The surface covered by this antibody Fv lay on a gammaproteobacterial 2,3-diphosphoglycerate-dependent phosphoglycerate mutase. It comprised a charged loop near the N-terminus, a largely helical stretch with exposed hydrophobic side chains, and a segment nearer the C-terminus.

Target sequence: MITTYIDIIRHGEPVGGKVFRGHTDHHLTERGIEQFQQRIKRLDYNWQHVLSSPLLRCQQSAHWLAQEQNIAMQIEPNIAEIHFGAWENQAVATVMAEEDISQLWQDPMNFCAPQGESTAALQQRALAAWHNLLKTQQGKRVLMVTHGGVMRMLAQHLLELTPSAINKLSLPYAAVMSFKVIETEYQGEQQQWVSLESMDGTEL

Starting Fv: VH: QVQLVQSGAEVKKPGASVKVSCKAFGYTFIDYDMHWVRQAPGQGLEWVGWIIPEDGKTNYAQKFQGRVTMTRDTSISTAYMELSRLRSDDTAVYYCARDSIEAPLKFYFDYWGQGTMVTVSS VL: DIQMTQSPSSVSASVGDRVTIACRASQSIYFPLNWYQQRPGKAPQLLIYAASILHSGVPSRFSGSGSGTDFTLTINSLQPEDFATYYCQQTVMLPFTFGGGTKLEIK

Predicted starting complex, target first:
Amino acid sequence: MITTYIDIIRHGEPVGGKVFRGHTDHHLTERGIEQFQQRIKRLDYNWQHVLSSPLLRCQQSAHWLAQEQNIAMQIEPNIAEIHFGAWENQAVATVMAEEDISQLWQDPMNFCAPQGESTAALQQRALAAWHNLLKTQQGKRVLMVTHGGVMRMLAQHLLELTPSAINKLSLPYAAVMSFKVIETEYQGEQQQWVSLESMDGTEL
Amino acid sequence: QVQLVQSGAEVKKPGASVKVSCKAFGYTFIDYDMHWVRQAPGQGLEWVGWIIPEDGKTNYAQKFQGRVTMTRDTSISTAYMELSRLRSDDTAVYYCARDSIEAPLKFYFDYWGQGTMVTVSS
Amino acid sequence: DIQMTQSPSSVSASVGDRVTIACRASQSIYFPLNWYQQRPGKAPQLLIYAASILHSGVPSRFSGSGSGTDFTLTINSLQPEDFATYYCQQTVMLPFTFGGGTKLEIK
């Protein structure tokens, strides 16, 4: 029996205002930096590995933590946020005035912005990263630094949420979901048990 | 911390204009969209419109289109709403309210100004 | 425009009571529905967003539920400070519209 702990944290507040950010590579505000650091201090775990999205708003804080606690760090492109295509870096107010964005509410598992990435494709790549992390960091406590969209898609699969529940998850900046993964062998077959031990979405 | 401070009460005659200011404190002004909401005496809340402070783009409720102008001065973190050709039924408290930025599809007004009473009487 | 209809328009209740306030949309709004509290002479204050998520600092006696067209705000064990007017707001499409309000008065 091998136990792996995966804590998944959302980046802090980015610069650039209320936009469809996706792959738009904004850095953190001063408040965003503080939000992440305060959440890390509150958790007070000894992480043995840090996995980060390549986007600056995640990498910036992941690098700080890796240096601060002398932790090995890996960049993982598969946990970057959804690509919003033609909506990238456009103010939400502007897009909303010009287009029907209700698909994000009505059919969240099949949403795709024009020329963008589908939520189904996002979930597939996020799960690939999840499974690879379990293979490469087995028996450790690891931190995944990522985005709200990635966290929603992982939670949907791991917790067997209905599609409508995805947009009901409250994941403010620096929100954390903490998972425990138990792996065993029974009669020659690998068995895996995933449990959500806690969520911390208090605003910082 | 976060605070929105509005200009004082105004008394105007029909046909005049009024310009209400809303000064922001405790956050990065250009990162949060600003809404204007009014409330006639004894009545409910009515959305007037919003402004994106970074570029100055606006969106107004159709009822106010052509009479309302929303602007901002980013150097002093201040939003403005000007309503022209005032009528007695424009008598209301006018609020500025800050939008959230947590997620693209989450719109909620977490901080409000104290309100500005605009009275239109002959 | 999406019309938001609140019921009742007023309700009288006592400290310690449980109160439920309804909000109905003229068409499906899924769940971007907010609730605000307004005390006399004060600006509105956010209570709930996305139908059911409590804003930071809001007491746990407040809860919201619903989706689509029918939403409720529930206040468990009323306190003296809860006597106010309550407004729902849809934010699925422009113009963002509010309900007509529900005035909660002491019995």

All structures were predicted, and every judgment about binding was calculated from them rather than measured. Numbering is sequential along each chain; antibody residues carry the prefix VH or VL, and unprefixed residues belong to the target.

In the starting model, CDR-H3 spanned the site, with VH D99 forming a salt bridge to K18 and VH L105 and VH F107 resting against the hydrophobic stretch. CDR-L1 gathered around W105, while CDR-H2 and CDR-L3 covered A93, M96 and A97. Each variant was compared with the parent sequence, meaning the best design up to that point.

VH L105M, in CDR-H3, was neither favored nor disfavored by the calculation. Methionine kept leucine's contacts with target I101, L104 and W105 and also reached F20. This hydrophobic patch appeared to accept either side chain, and leucine was retained.

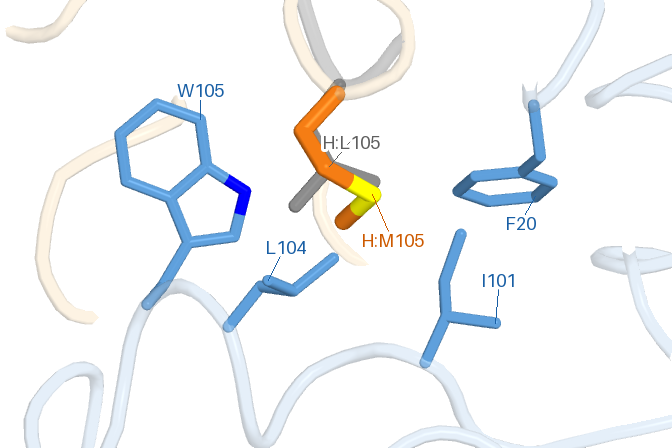
VH L105M is shown with target F20, I101, L104 and W105, with the old side chain gray, the new one orange and target residues blue. Throughout, dashed lines are the polar contacts of just the one model drawn; the text follows the consensus of the predictions, so the two can differ.

The calculation strongly disfavored the CDR-H3 pair VH E102W and VH A103Q. Tryptophan kept the backbone hydrogen bond to R10 but lay against Y173 and E203 instead of P172. Where alanine had grazed K18, glutamine hydrogen-bonded to S170 and met L171 and P172. However, VH Y32 lost its hydrogen bond to E13 and VH P104 left F20, suggesting that the combined bulk displaced the loop.

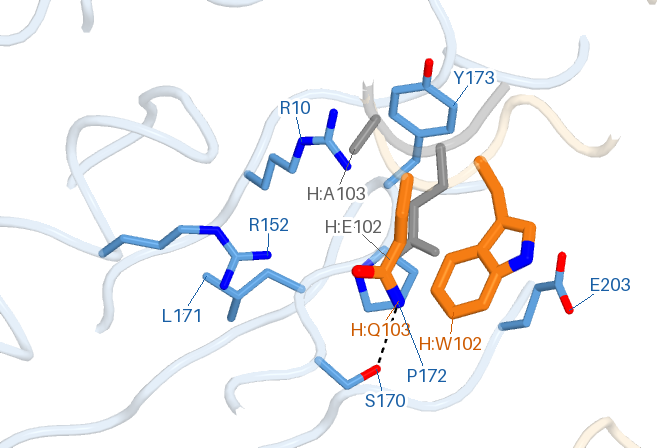
VH E102W and VH A103Q are shown with target R10, S170, P172, Y173 and E203.

A variant combining VH I101Y in CDR-H3 with VL F31L in CDR-L1 was disfavored. Tyrosine stayed against E13 but exchanged isoleucine's backbone hydrogen bond to Y173 for bonds to the P14 and G17 backbones, and VH E102 lost its bond to R10. Leucine kept phenylalanine's contacts with W105 and N167 and added K168. The lost backbone bonds may explain the result, although neither change was tested alone.

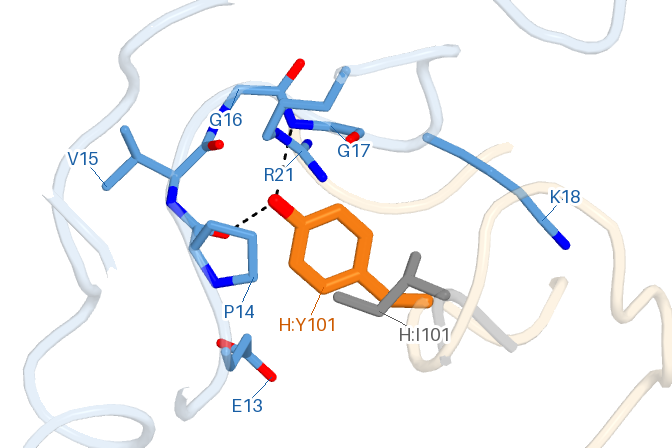
VH I101Y appears beside target E13, P14, G17 and K18.

Together, VH S100T and VL Y30F made no appreciable difference and were not kept. Threonine preserved the CDR-H3 backbone hydrogen bond to K18, and phenylalanine lay against W105 and Q106 as tyrosine had, so the CDR-L1 hydroxyl seemed dispensable.

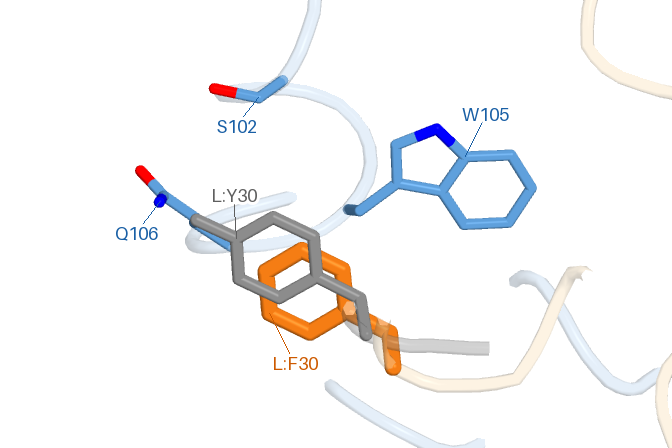
VL Y30F is drawn with target S102, W105 and Q106.

VL T91K, in CDR-L3, was strongly disfavored by the calculation. Threonine had made only glancing contact with M96, and the lysine variant could not be placed reliably on the target. A long, charged side chain may fit poorly beside this hydrophobic surface, but there was no dependable structure to support that inference.

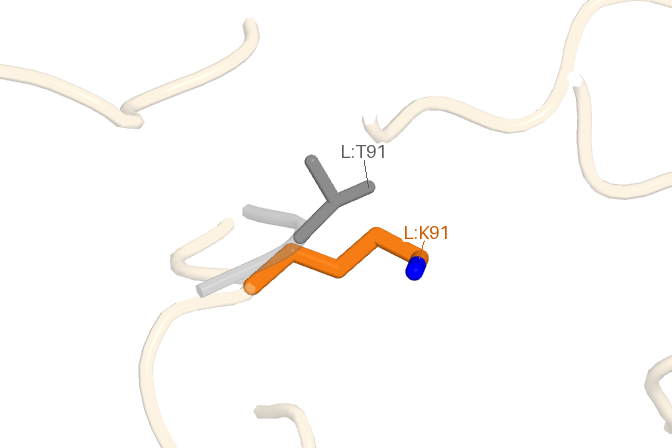
VL T91K is shown with no target residue near enough to draw.

The neighboring change, VL V92F, was favored and entered the parent sequence. Valine had scarcely reached M96 and W105, whereas phenylalanine settled against S102 and W105, probably filling space beside the indole ring. Across the interface, VH I101 gained contact with K18 and VH E102 formed a salt bridge with R10.

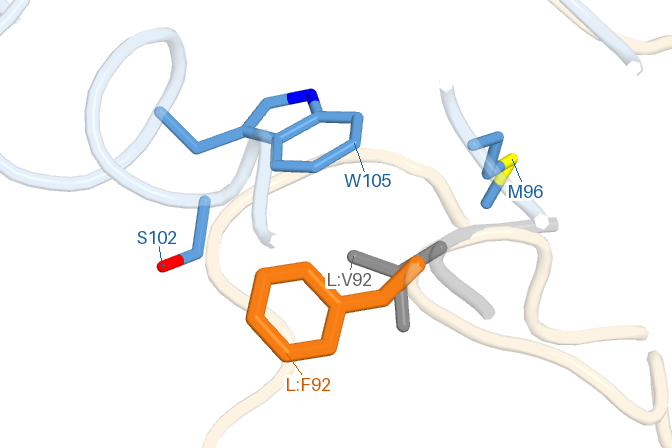
VL V92F appears with target M96, S102 and W105.

Pairing VH F107Y with VL S56G gave a variant that the calculation disfavored. The CDR-H3 ring still met K18, V92 and M96, and its new hydroxyl bonded to the A93 backbone, while glycine in CDR-L2 gave up serine's contact with E203. The cost could have come from burying a polar group, from losing the serine, or from both.

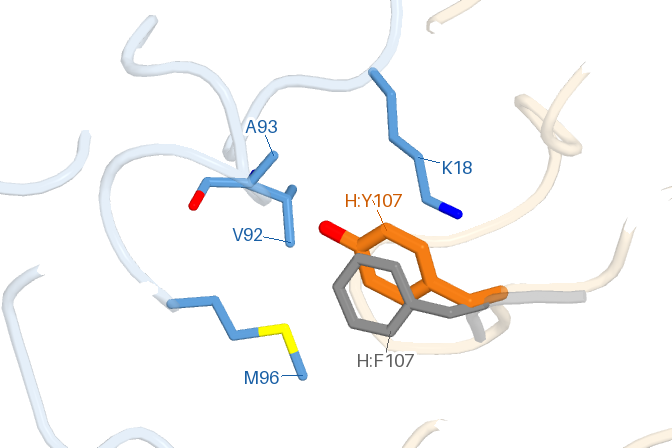
VH F107Y is shown among target K18, V92, A93 and M96.

The calculation was indifferent to VL P32L in CDR-L1, so proline stayed. Both nonpolar side chains leaned on W105, and the accompanying loss of contact between VH L105 and target I101 carried no evident net cost.

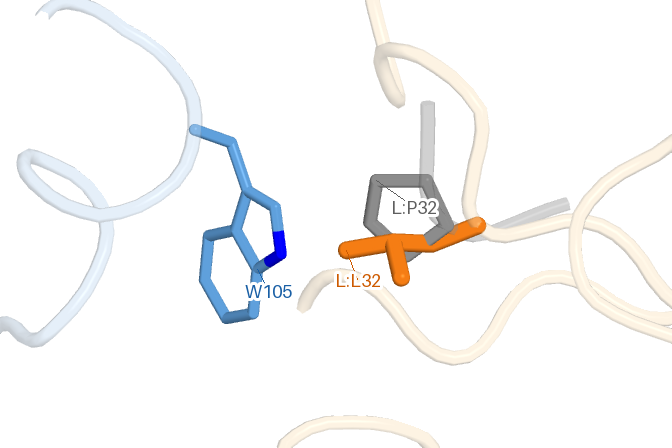
VL P32L is drawn beside target W105.

VL F31S with VL M93R was favored, and both changes joined the parent sequence. Phenylalanine, which by then rested against S164, gave way to a serine that only brushed W105. In CDR-L3, methionine had hardly engaged M96, but arginine formed a salt bridge with D100 and a hydrogen bond with S102. VL Y49 also gained a hydrogen bond to E203. The new charge pair was a plausible source of the gain, though its contribution was not isolated.

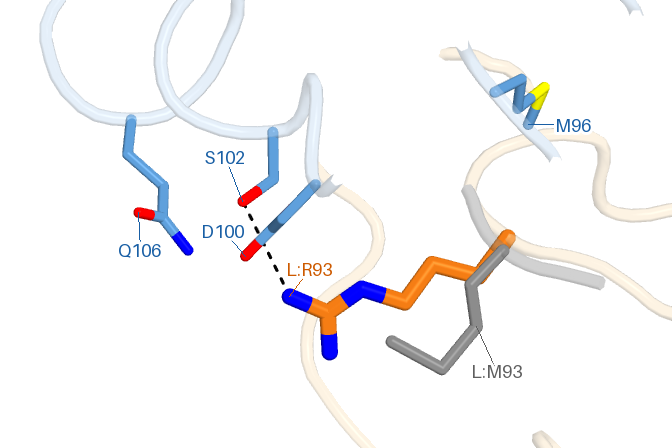
VL M93R appears with target M96, D100, S102 and Q106.

VL F96M, in CDR-L3, proved neutral and was not adopted. Phenylalanine had touched target M96, whereas methionine found no consistent partner, which suggested that this aromatic contact added little to predicted binding.

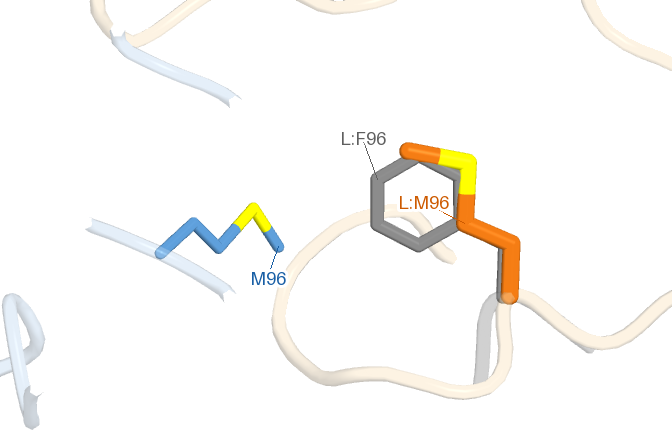
VL F96M is shown near target M96.

With VL S31D, the calculation showed no preference, and serine remained. Aspartate skimmed W105, as serine had, along with N167 and K168, but formed no salt bridge with the lysine. VL R93 lost its hydrogen bond to S102 without an apparent penalty.

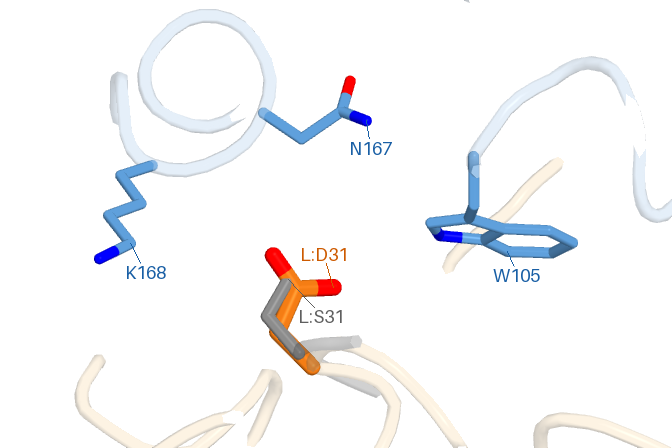
VL S31D is drawn with target W105, N167 and K168.

The calculation favored VH K106Y in CDR-H3, and it was carried into the parent sequence. Lysine had held a positive charge close to R152. Tyrosine removed that likely repulsion, kept the backbone hydrogen bond to K18 and added a bond to the N167 backbone. These gains apparently outweighed the loss of the VH E102 salt bridge with R10 and of contacts from VH P104 to F20 and VH F107 to K18.

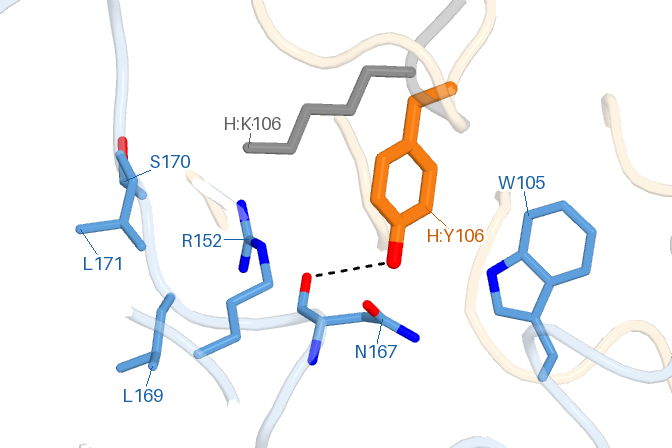
VH K106Y appears among target W105, R152, N167 and S170.

VL Y30M came out level with the parent sequence and was set aside. Methionine covered W105 and Q106 as tyrosine had, and VL F92 extended to Q106. As with the earlier phenylalanine, nonpolar bulk seemed sufficient at this CDR-L1 position.

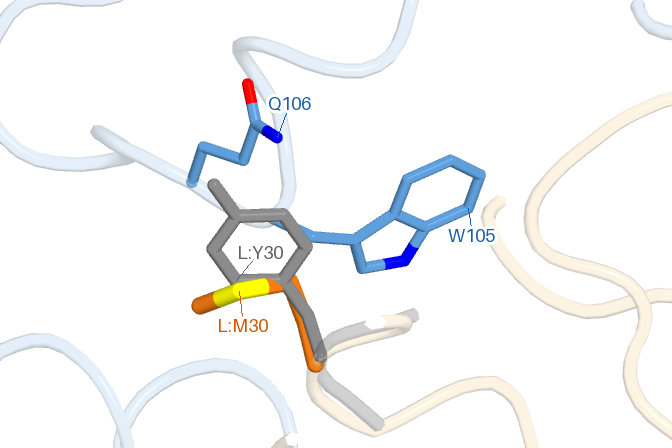
VL Y30M is shown beside target W105 and Q106.

In CDR-H2, VH W50Y was neither favored nor disfavored, leaving tryptophan in place. Tyrosine maintained the contact with A93 and hydrogen-bonded to its backbone, but VH I52 lost touch with the same alanine, perhaps offsetting the new bond.

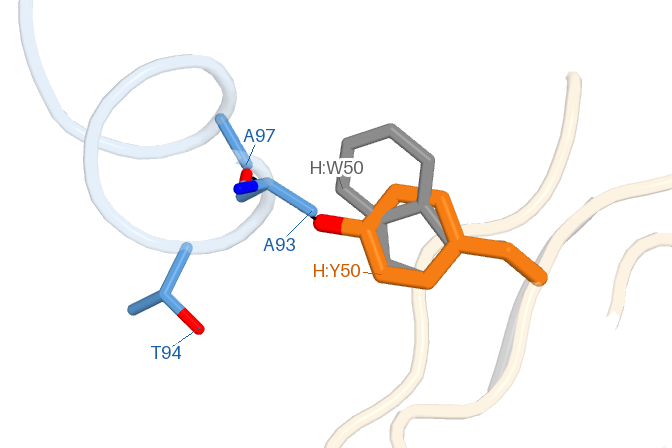
VH W50Y is drawn with target A93, T94 and A97.

VH P104Q left the calculated standing essentially unchanged and was not retained. The CDR-H3 proline had sat loosely near R10, K18 and V92, while glutamine hydrogen-bonded to the V19 backbone. That bond may only have repaid the cost of a more flexible loop.

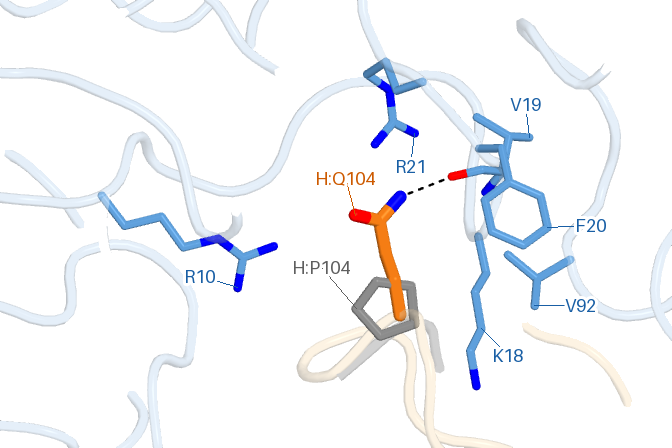
VH P104Q appears with target R10, K18, V19 and V92.

The CDR-H3 combination of VH S100N and VH Y106I was disfavored by the calculation. Asparagine bonded to K18 in place of serine's backbone hydrogen bond, while isoleucine lay against W105 and surrendered tyrosine's bonds to K18 and N167. Despite new contacts elsewhere, VH D99 lost its salt bridge to K18 and VH E102 its backbone bond to R10. The loop appeared to have shifted, though neither change could be blamed individually.

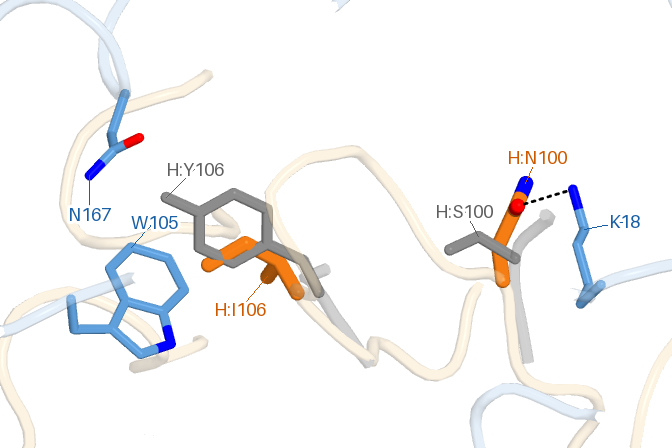
VH S100N and VH Y106I are shown with target K18, W105 and N167.

The best design overall carried VH K106Y, VL F31S, VL V92F and VL M93R. It was strongly favored over the starting Fv, and its interface was predicted with confidence.

Final Fv: VH: QVQLVQSGAEVKKPGASVKVSCKAFGYTFIDYDMHWVRQAPGQGLEWVGWIIPEDGKTNYAQKFQGRVTMTRDTSISTAYMELSRLRSDDTAVYYCARDSIEAPLYFYFDYWGQGTMVTVSS VL: DIQMTQSPSSVSASVGDRVTIACRASQSIYSPLNWYQQRPGKAPQLLIYAASILHSGVPSRFSGSGSGTDFTLTINSLQPEDFATYYCQQTFRLPFTFGGGTKLEIK

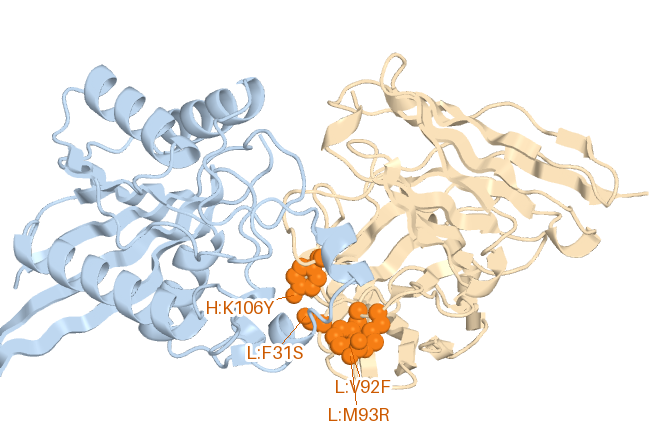
The whole final complex is shown with the target pale blue, the binder pale orange and side chains that differ from the start as orange spheres.

Overall, the predictions favored a binder that held the N-terminal region through polar contacts and covered the stretch from V92 to W105 with hydrophobic side chains. The polar anchors were an acidic VH D99 opposite K18 and backbone hydrogen bonds from VH S100 and VH Y106 to K18 and from VH E102 to R10. At VH 106, an uncharged tyrosine able to reach N167 was preferred to a lysine near R152. Hydrophobic cover came from VH L105, VH F107, VL Y30, VL P32 and an aromatic ring at VL 92, with VH 105, VL 30 and VL 32 accepting other nonpolar residues. Arginine at VL 93, facing D100, was favored together with serine at VL 31.

The predictions argued against lysine at VL 91 and, on the evidence of paired changes only, against added bulk at VH 101 to 103, tyrosine at VH 107 with glycine at VL 56, and asparagine at VH 100 with isoleucine at VH 106. New contacts were generally poor compensation when the backbone hydrogen bonds of CDR-H3 were lost.